Our target is the histone acetyltransferase Rv0428c-like SH3 domain-containing protein, or at least this portion of it: MPPRQFLLTAEPGIRVVVRYRIDDGLTDALGYLLDTSDNSCTVRTRTSDVEIPLAMVIAAKEVPPPPPRRQSVRHAGGSLPPA

The site combines a surface of strands, where charged and hydrophobic side chains sit together, with neighbouring loops that include a run of prolines followed by arginines.

We begin with a helical minibinder of 94 residues: SIVREILRLLKDGPEGKRAILKLFEIMREEGVSERDIKDIANFMLRMAKFGFSAFFIIRVVVIYLRLEAANVSKRAARRIAARLERLYPHHYFN

Co-folded model of the target and the binder:
């Protein structure tokens, strides 16, 4: 399926990988598709929301869930996360 | 094994299947733990079941290593991407 058609018809909230052109070549966004308009889509990655012009998209596909996140170090006991 | 099942499901020719094996080799050489490699292999198996091609699976793994893997250093993730780019320059891993 063409990537524009895929992104325009996909249900918001699915997990996607989107490959797109930037000034410095190609890059990727991996995350959850929040919305798609006629001109752009927004992907919520782990670190940010990325708005991608559809004209720059080279490829887009739904992907399965990532591996479960593991603790790399024991959580600090008794600490509450900052508000 | 998980790797053998991935290769069985892929519809790719020999180059793509060799690239999958090379990805595992490179991850080990760059110090990705065996536990993380097993988790990544299961992720790759799920992608193979989705019908993804070998090189697209490798691309998603490289992105995952850089952006989402909690126990893989950014330096290791960038070195893996660079090594794959050198071997397969038409697939834009870096």
């Amino acid at each position: 399926m063409p990537p524009r058609q895929f992104l325009l018809t996909a249900e918001p909230g699915i997990r996607v990988v989107v490959r797109y052109r930037i000034d410095d070549g190609l890059t990727d966004a991996l995350g959850y598709l929040l919305d798609t308009s006629d001109n752009s889509c927004t992907v919520r990655t782990r670190t940010s929301d990325v708005e991608i012009p559809l004209a720059m998209v080279i490829a887009a596909k739904e992907v399965p869930p990532p591996p479960p996140r593991r603790q790399s170090v024991r959580h600090a006991g008794g600490s509450l996360p900052p508000a | 094994s998980i790797v053998r099942e991935i290769l069985r499901l892929l519809k790719d020719g020999p180059e793509g299947k060799r690239a999958i094996l090379k990805l595992f080799e490179i991850m080990r050489e760059e110090g990705v733990s065996e536990r993380d490699i097993k988790d990544i292999a299961n992720f790759m198996l799920r992608m193979a079941k989705f019908g993804f091609s070998a090189f697209f699976i490798i691309r998603v793994v490289v992105i995952y290593l850089r952006l989402e893997a909690a126990n893989v250093s950014k330096r290791a993730a960038r070195r893996i991407a660079a090594r794959l780019e050198r071997l397969y320059p038409h697939h834009y891993f870096n």

All the structures and binding outcomes here are computed, and none has been checked by experiment. Each step makes replacements in the best design so far, which we call the parent sequence.

At the outset, the binder's third helix lies along the target's Pro64 to Pro67 and reaches its Arg70. The fourth helix crosses the strands, and the binder's tail rests by target Arg19 and Leu26.

When we introduce Val60 to Trp, Glu68 to Tyr and His91 to Glu into the binder, predicted binding declines. In the parent, Glu68 on the fourth helix forms a salt bridge with target Arg15, while Val60 only grazes the target and His91 in the tail has no stable contact. The variant cannot be placed reliably. Losing the charge pair or crowding the helix could be responsible, and we keep the starting design.

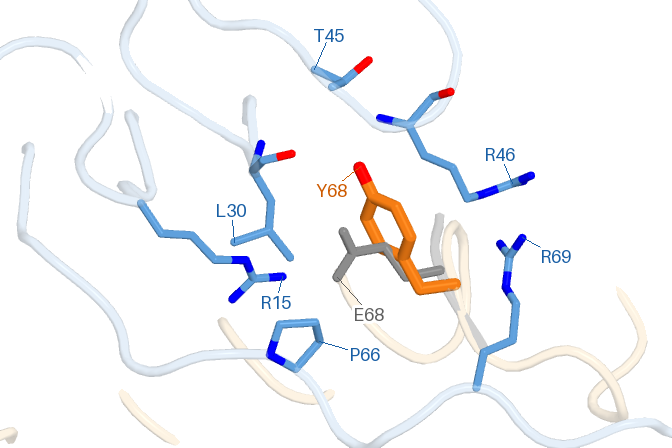
Glu68 to Tyr, overlaid on the parent's pose near target Arg15 and Leu30, with the old side chain gray, the new one orange and target residues blue. Only one of the repeated predictions is pictured each time, with dashes for its possible hydrogen bonds; only those that persist from model to model count as bonds in the text.

The effect of Phe43 to Gln, Phe50 to Met and Phe56 to Glu on predicted binding is strongly positive. On the fourth helix, Phe56 lies against target Val17 and Lys61, whereas Glu56 offers that lysine a salt bridge. On the third helix, Gln43 gives up target Pro64 but touches Pro66 and hydrogen bonds to the backbone of Pro65. Met50 keeps target Pro64 and lets go of Glu62. The new charge pair is an appealing explanation, though we cannot separate the replacements. All three enter the parent sequence.

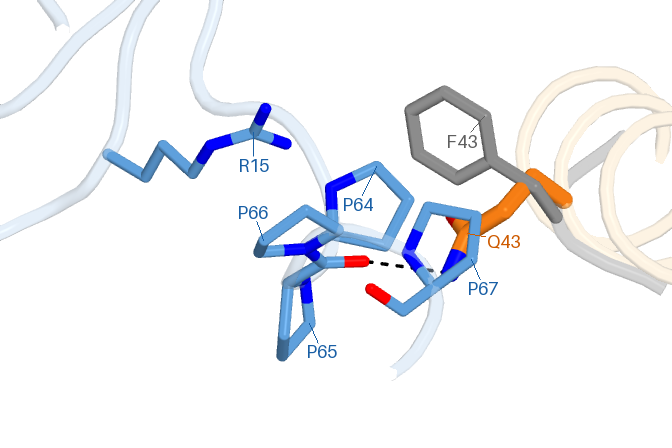
Phe43 to Gln, beside target Pro64 through Pro67.

With Arg46 to Asp, Glu56 to Tyr and Arg59 to Tyr, modelled binding suffers badly. The parent's Arg46, on the third helix, rests on target Pro64, and its Glu56 and Arg59 pair with target Lys61 and Asp28. No dependable arrangement emerges for the variant, plausibly because neutral tyrosines can sustain neither salt bridge.

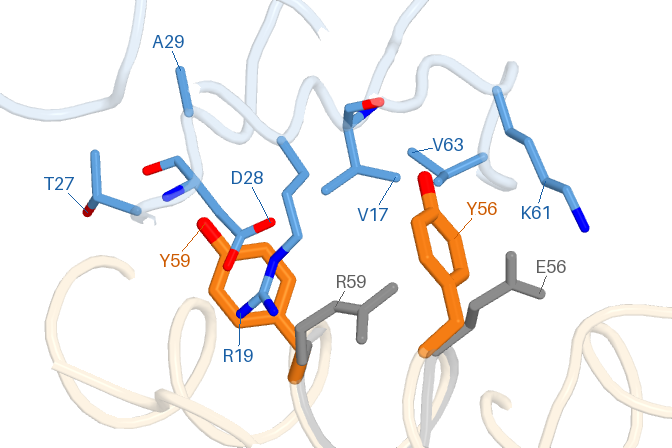
Arg59 to Tyr and Glu56 to Tyr, overlaid on the parent's pose near target Arg19, Asp28 and Lys61.

Per the model, binding after Ile63 to Arg and Tyr92 to Asn moves sharply downward from the parent. Ile63, on the fourth helix, sits against target Asp28 and Leu30. Tyr92, in the tail, covers target Gly25 and Leu26, and its backbone hydrogen bonds to Arg19. The variant's position is uncertain, and this step alone cannot tell us which replacement matters.

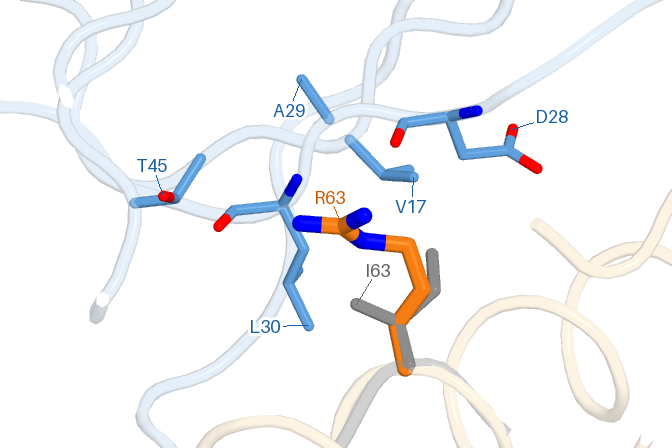
Ile63 to Arg, overlaid on the parent's pose near target Asp28 and Leu30.

When Pro14 to Glu, Arg35 to Lys and Tyr92 to Asn go into the parent sequence, predicted binding declines steeply. Pro14, on the second helix, has no lasting target contact. Arg35, on the third, lies against target Arg70, and lysine preserves its charge. We have no trustworthy complex to inspect, but suspicion falls on the replacement shared with the previous step.

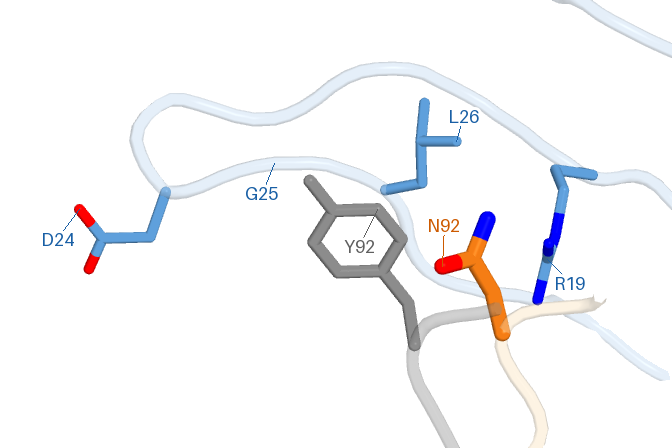
Tyr92 to Asn, with target Arg19, Asp24, Gly25 and Leu26.

The computed effect of Arg35 to Glu, Ile63 to Arg and Tyr92 to Asn on binding is strongly negative. In principle, an acid at binder position 35 should turn repulsion from target Arg70 into attraction. Yet the model again finds no convincing placement, so any such benefit is hidden in this combination.

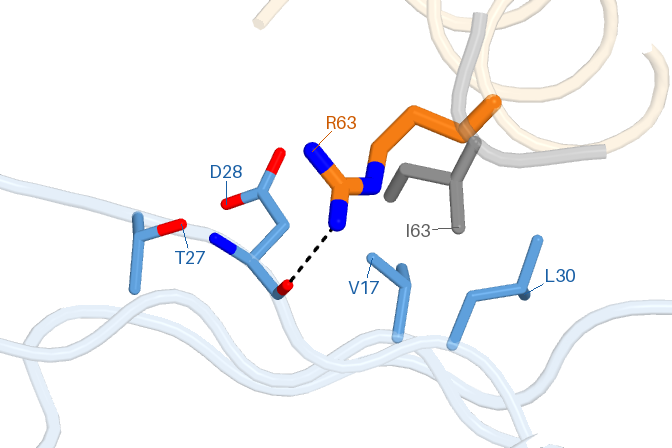
Ile63 to Arg, with target Val17, Thr27, Asp28 and Leu30.

As for Tyr92 to Asn by itself, predicted binding suffers greatly. The small, polar asparagine only brushes target Leu26, where the tyrosine ring covers both it and Gly25. The backbone hydrogen bonds from binder positions 91 and 92 to target Arg19 disappear, as do some contacts of the fourth helix. The ring seems to anchor the tail, and its loss could be enough to explain the preceding three results.

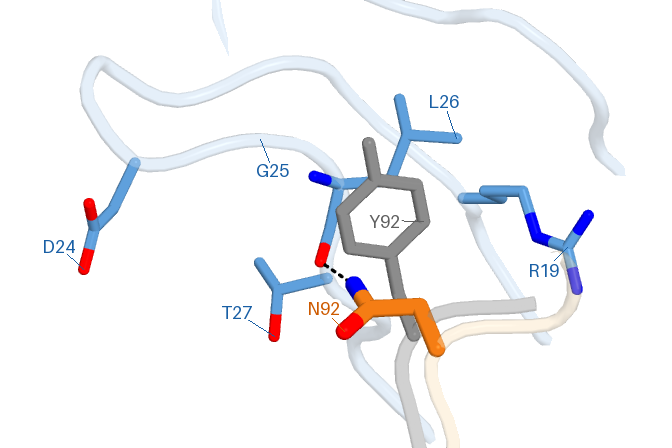
Tyr92 to Asn, near target Arg19 and Asp24 through Thr27.

According to the model, Glu56 to Lys moves binding far below that of the parent. A side chain that pairs with target Lys61 now carries the same charge as its partner, and the binder has no reliable position. Repulsion is the natural reading, and it supports the case for an acid here.

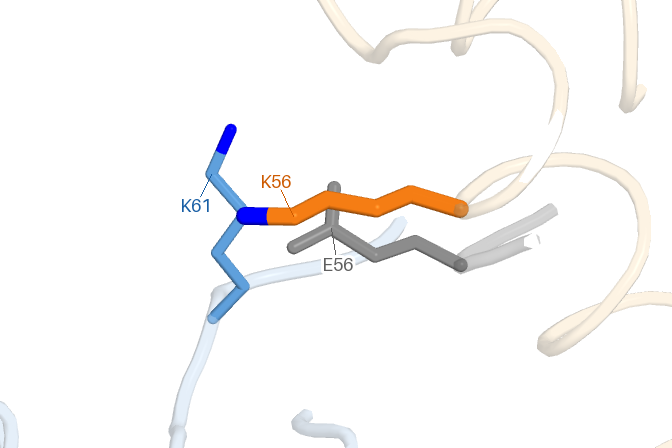
Glu56 to Lys, beside target Lys61.

When Phe52 to Met and Tyr64 to Phe are introduced, binding is predicted to fall a long way. Phe52, in the loop between the third and fourth helices, touches target Lys61 and Val63, but methionine holds only Lys61. Tyr64, on the fourth helix, spans target Pro66 and Pro67, but phenylalanine holds only Pro67. Both replacements look conservative, yet each thins the packing, which may explain the drop.

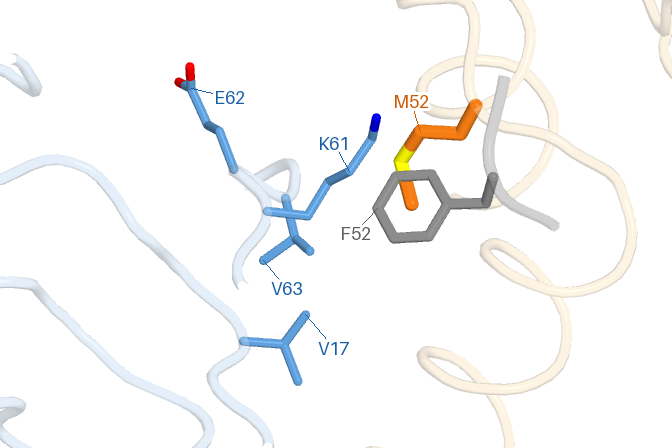
Phe52 to Met, near target Lys61 and Val63.

The effect of Asp39 to Arg and Asn71 to Trp on modelled binding is heavily negative. Asp39, on the third helix, touches target Pro67 and forms a salt bridge with Arg70, which the binder's loop residue Asn71 hardly reaches. The variant yields no credible complex. Setting arginine against arginine is a likely cost, although the bulky tryptophan may contribute.

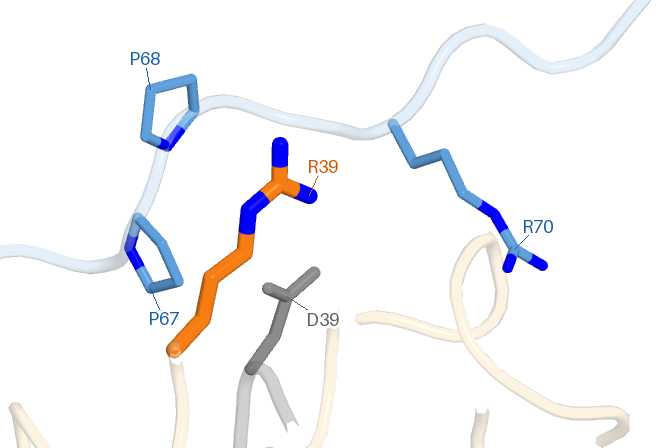
Asp39 to Arg, with target Pro67, Pro68 and Arg70.

On the matter of Glu85 to Arg, predicted binding improves. This position on the fifth helix makes no steady target contact with either side chain. Elsewhere, binder Asn94 gains a hydrogen bond to target Thr27, so the effect may be indirect, but the contacts do not show how it arises. We carry Arg85 forward in the parent sequence.

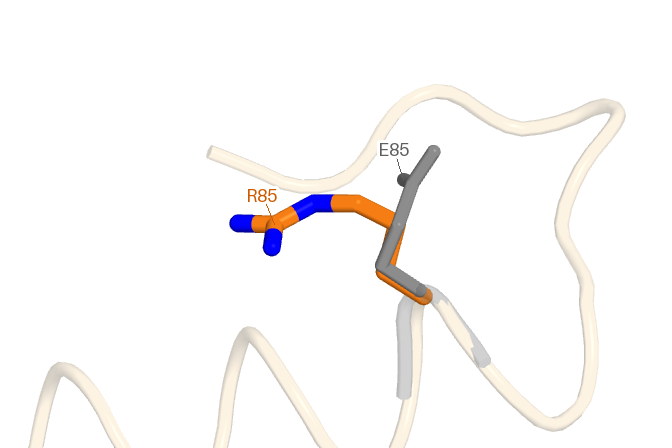
Glu85 to Arg, with no target residue close enough to draw.

Per the model, Pro14 to Glu, Ile63 to Arg and Asn94 to Gln move binding downward from this new parent. Binder position 14 stays out of contact. Arg63 retains the packing against target Asp28 and Leu30 and adds a hydrogen bond to the Asp28 backbone. In the tail, Gln94 trades the hydrogen bond with target Thr27 for one to the Leu26 backbone, and binder Tyr92 loses its bond to target Arg19. The rearranged tail may be the cost, and we leave the parent as it is.

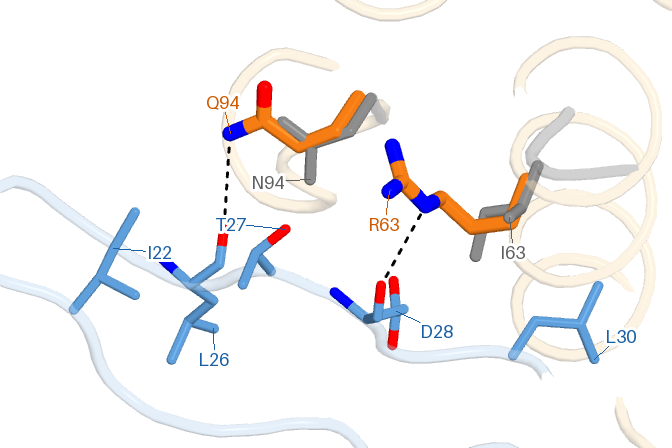
Ile63 to Arg and Asn94 to Gln, near target Leu26, Thr27, Asp28 and Leu30.

When Ile63 to Met is introduced, expected binding holds about steady. Methionine meets target Asp28 and Leu30 just as isoleucine does, suggesting that this spot does not require a branched side chain. With no clear gain, the parent keeps Ile63.

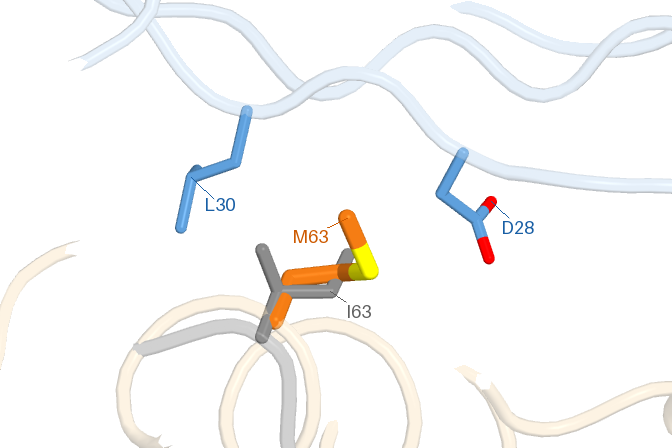
Ile63 to Met, against target Asp28 and Leu30.

The predicted effect of Phe52 to Trp on binding is strongly negative. Tryptophan preserves the contacts with target Lys61 and Val63 and even reaches Val17, so the contacts do not explain the loss. Touching more of the target does not guarantee a better design.

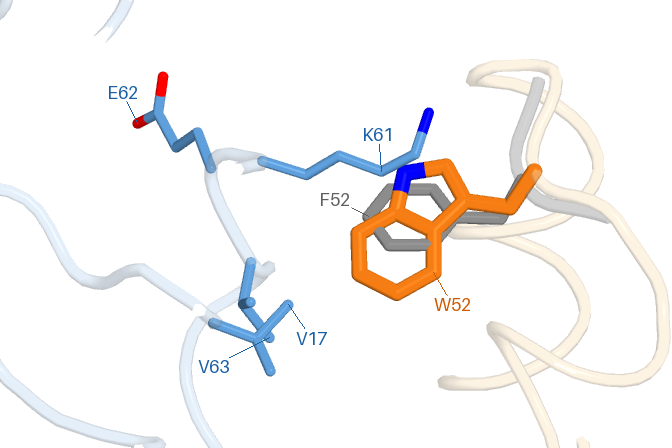
Phe52 to Trp, among target Val17, Lys61, Glu62 and Val63.

With Arg59 to Met, Ile63 to Leu and Glu68 to Phe, computed binding suffers severely. Met59 shifts from target Arg19 to Val17, and Leu63 keeps the isoleucine's partners. Phe68 lies against target Leu30 and Arg46 but forfeits the salt bridge to Arg15 and the hydrogen bond to Arg69. The tail's contacts change too. Hydrophobic packing seems a poor substitute for the charged side chains of this helix.

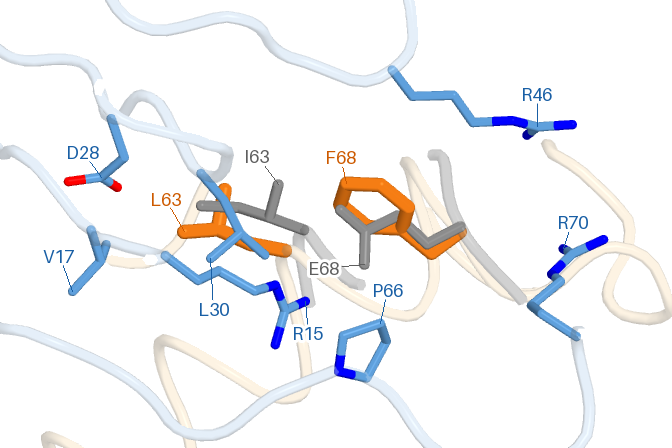
Glu68 to Phe and Ile63 to Leu, near target Arg15, Asp28, Leu30 and Arg46.

In the model, binding after Phe52 to Tyr and Arg59 to Tyr moves steeply downward. The first replacement adds a hydroxyl to the ring beside target Lys61 and Val63. The second removes a flexible side chain that lies along target Arg19 despite their like charges. Without a dependable structure for the variant, we cannot divide the blame.

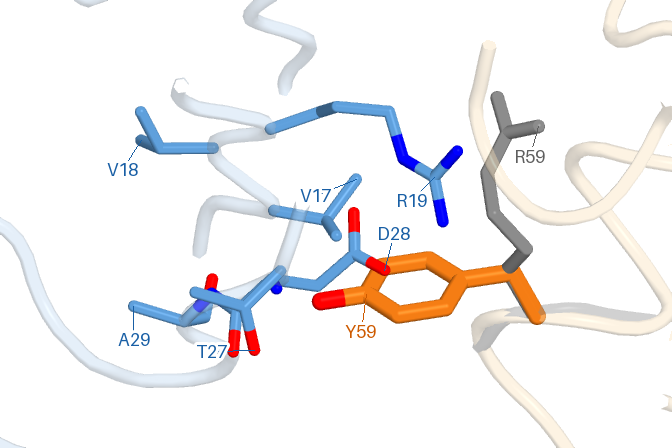
Arg59 to Tyr, overlaid on the parent's pose near target Val17, Arg19 and Asp28.

When Gln43 to Phe and Ile63 to Arg are introduced together, predicted binding improves. Phe43, the starting residue, gives up the glutamine's hydrogen bond and lies across target Pro64, Pro65 and Pro67, and aromatic faces generally suit proline rings. Arg63 again adds a hydrogen bond to the backbone of target Asp28 while keeping the packing there and on Leu30. Either or both may help, and the earlier losses with Arg63 may owe more to its companions. Both replacements join the parent sequence.

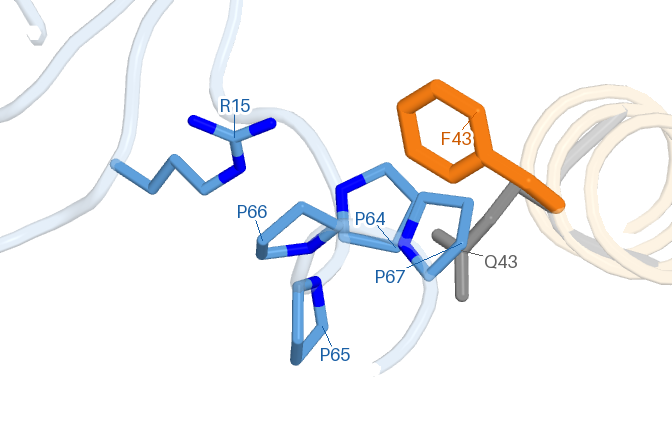
Gln43 to Phe, beside target Pro64 through Pro67.

The effect of Phe52 to Trp, Leu67 to Asp and Ala70 to Asp on predicted binding is roughly neutral. Trp52 again adds target Val17 to its partners, and position 67 on the fourth helix only skims the target before and after. In the following loop, Asp70 forms salt bridges with target Arg46 and Arg69, where alanine scarcely makes contact. These may offset a cost from tryptophan, though the parent has also changed since we tried it alone. We keep none of the three.

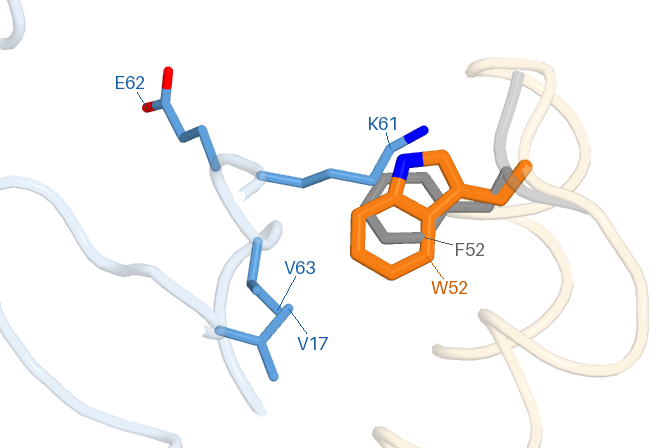
Phe52 to Trp, with target Val17, Lys61 and Val63.

The best design in the series therefore differs from the start by Phe50 to Met, Phe56 to Glu, Ile63 to Arg and Glu85 to Arg. It ranks far above the start in predicted binding, with a confidently modelled interface: SIVREILRLLKDGPEGKRAILKLFEIMREEGVSERDIKDIANFMLRMAKMGFSAFEIIRVVVRYLRLEAANVSKRAARRIAARLRRLYPHHYFN

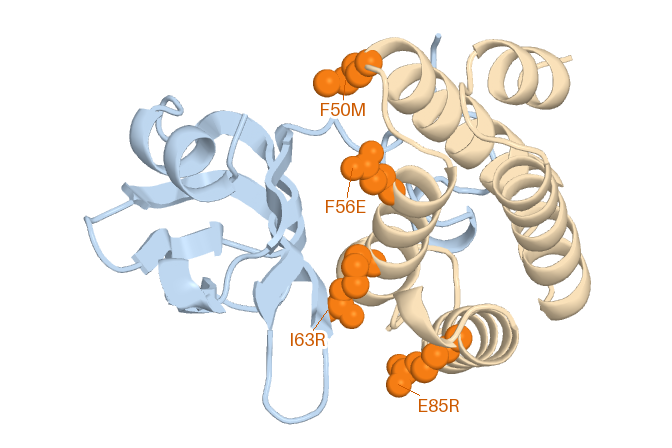
The whole final complex, with the target pale blue, the binder pale orange and side chains that differ from the start as orange spheres.

So what does this target want from a binder? The predictions favor acids facing its basic residues, most clearly Glu56 opposite target Lys61. Combined replacements also point to Glu68 opposite target Arg15 and Asp39 opposite target Arg70. They favor aromatic packing as well: Tyr92 over target Gly25 and Leu26, Phe52 against target Lys61 and Val63, and, less directly tested, Phe43 and Tyr64 along the prolines.

Binder position 63 accepts isoleucine, methionine or arginine against target Asp28 and Leu30, with arginine also able to bond to the backbone. Binder Arg85 is favored without an evident contact, and Arg59 seems worth keeping, although it is never replaced alone. The predictions argue against reversing the charge of the paired acids, trading charged interface residues for hydrophobic ones, shrinking Tyr92 to asparagine, and assuming that a larger ring at position 52 will do better.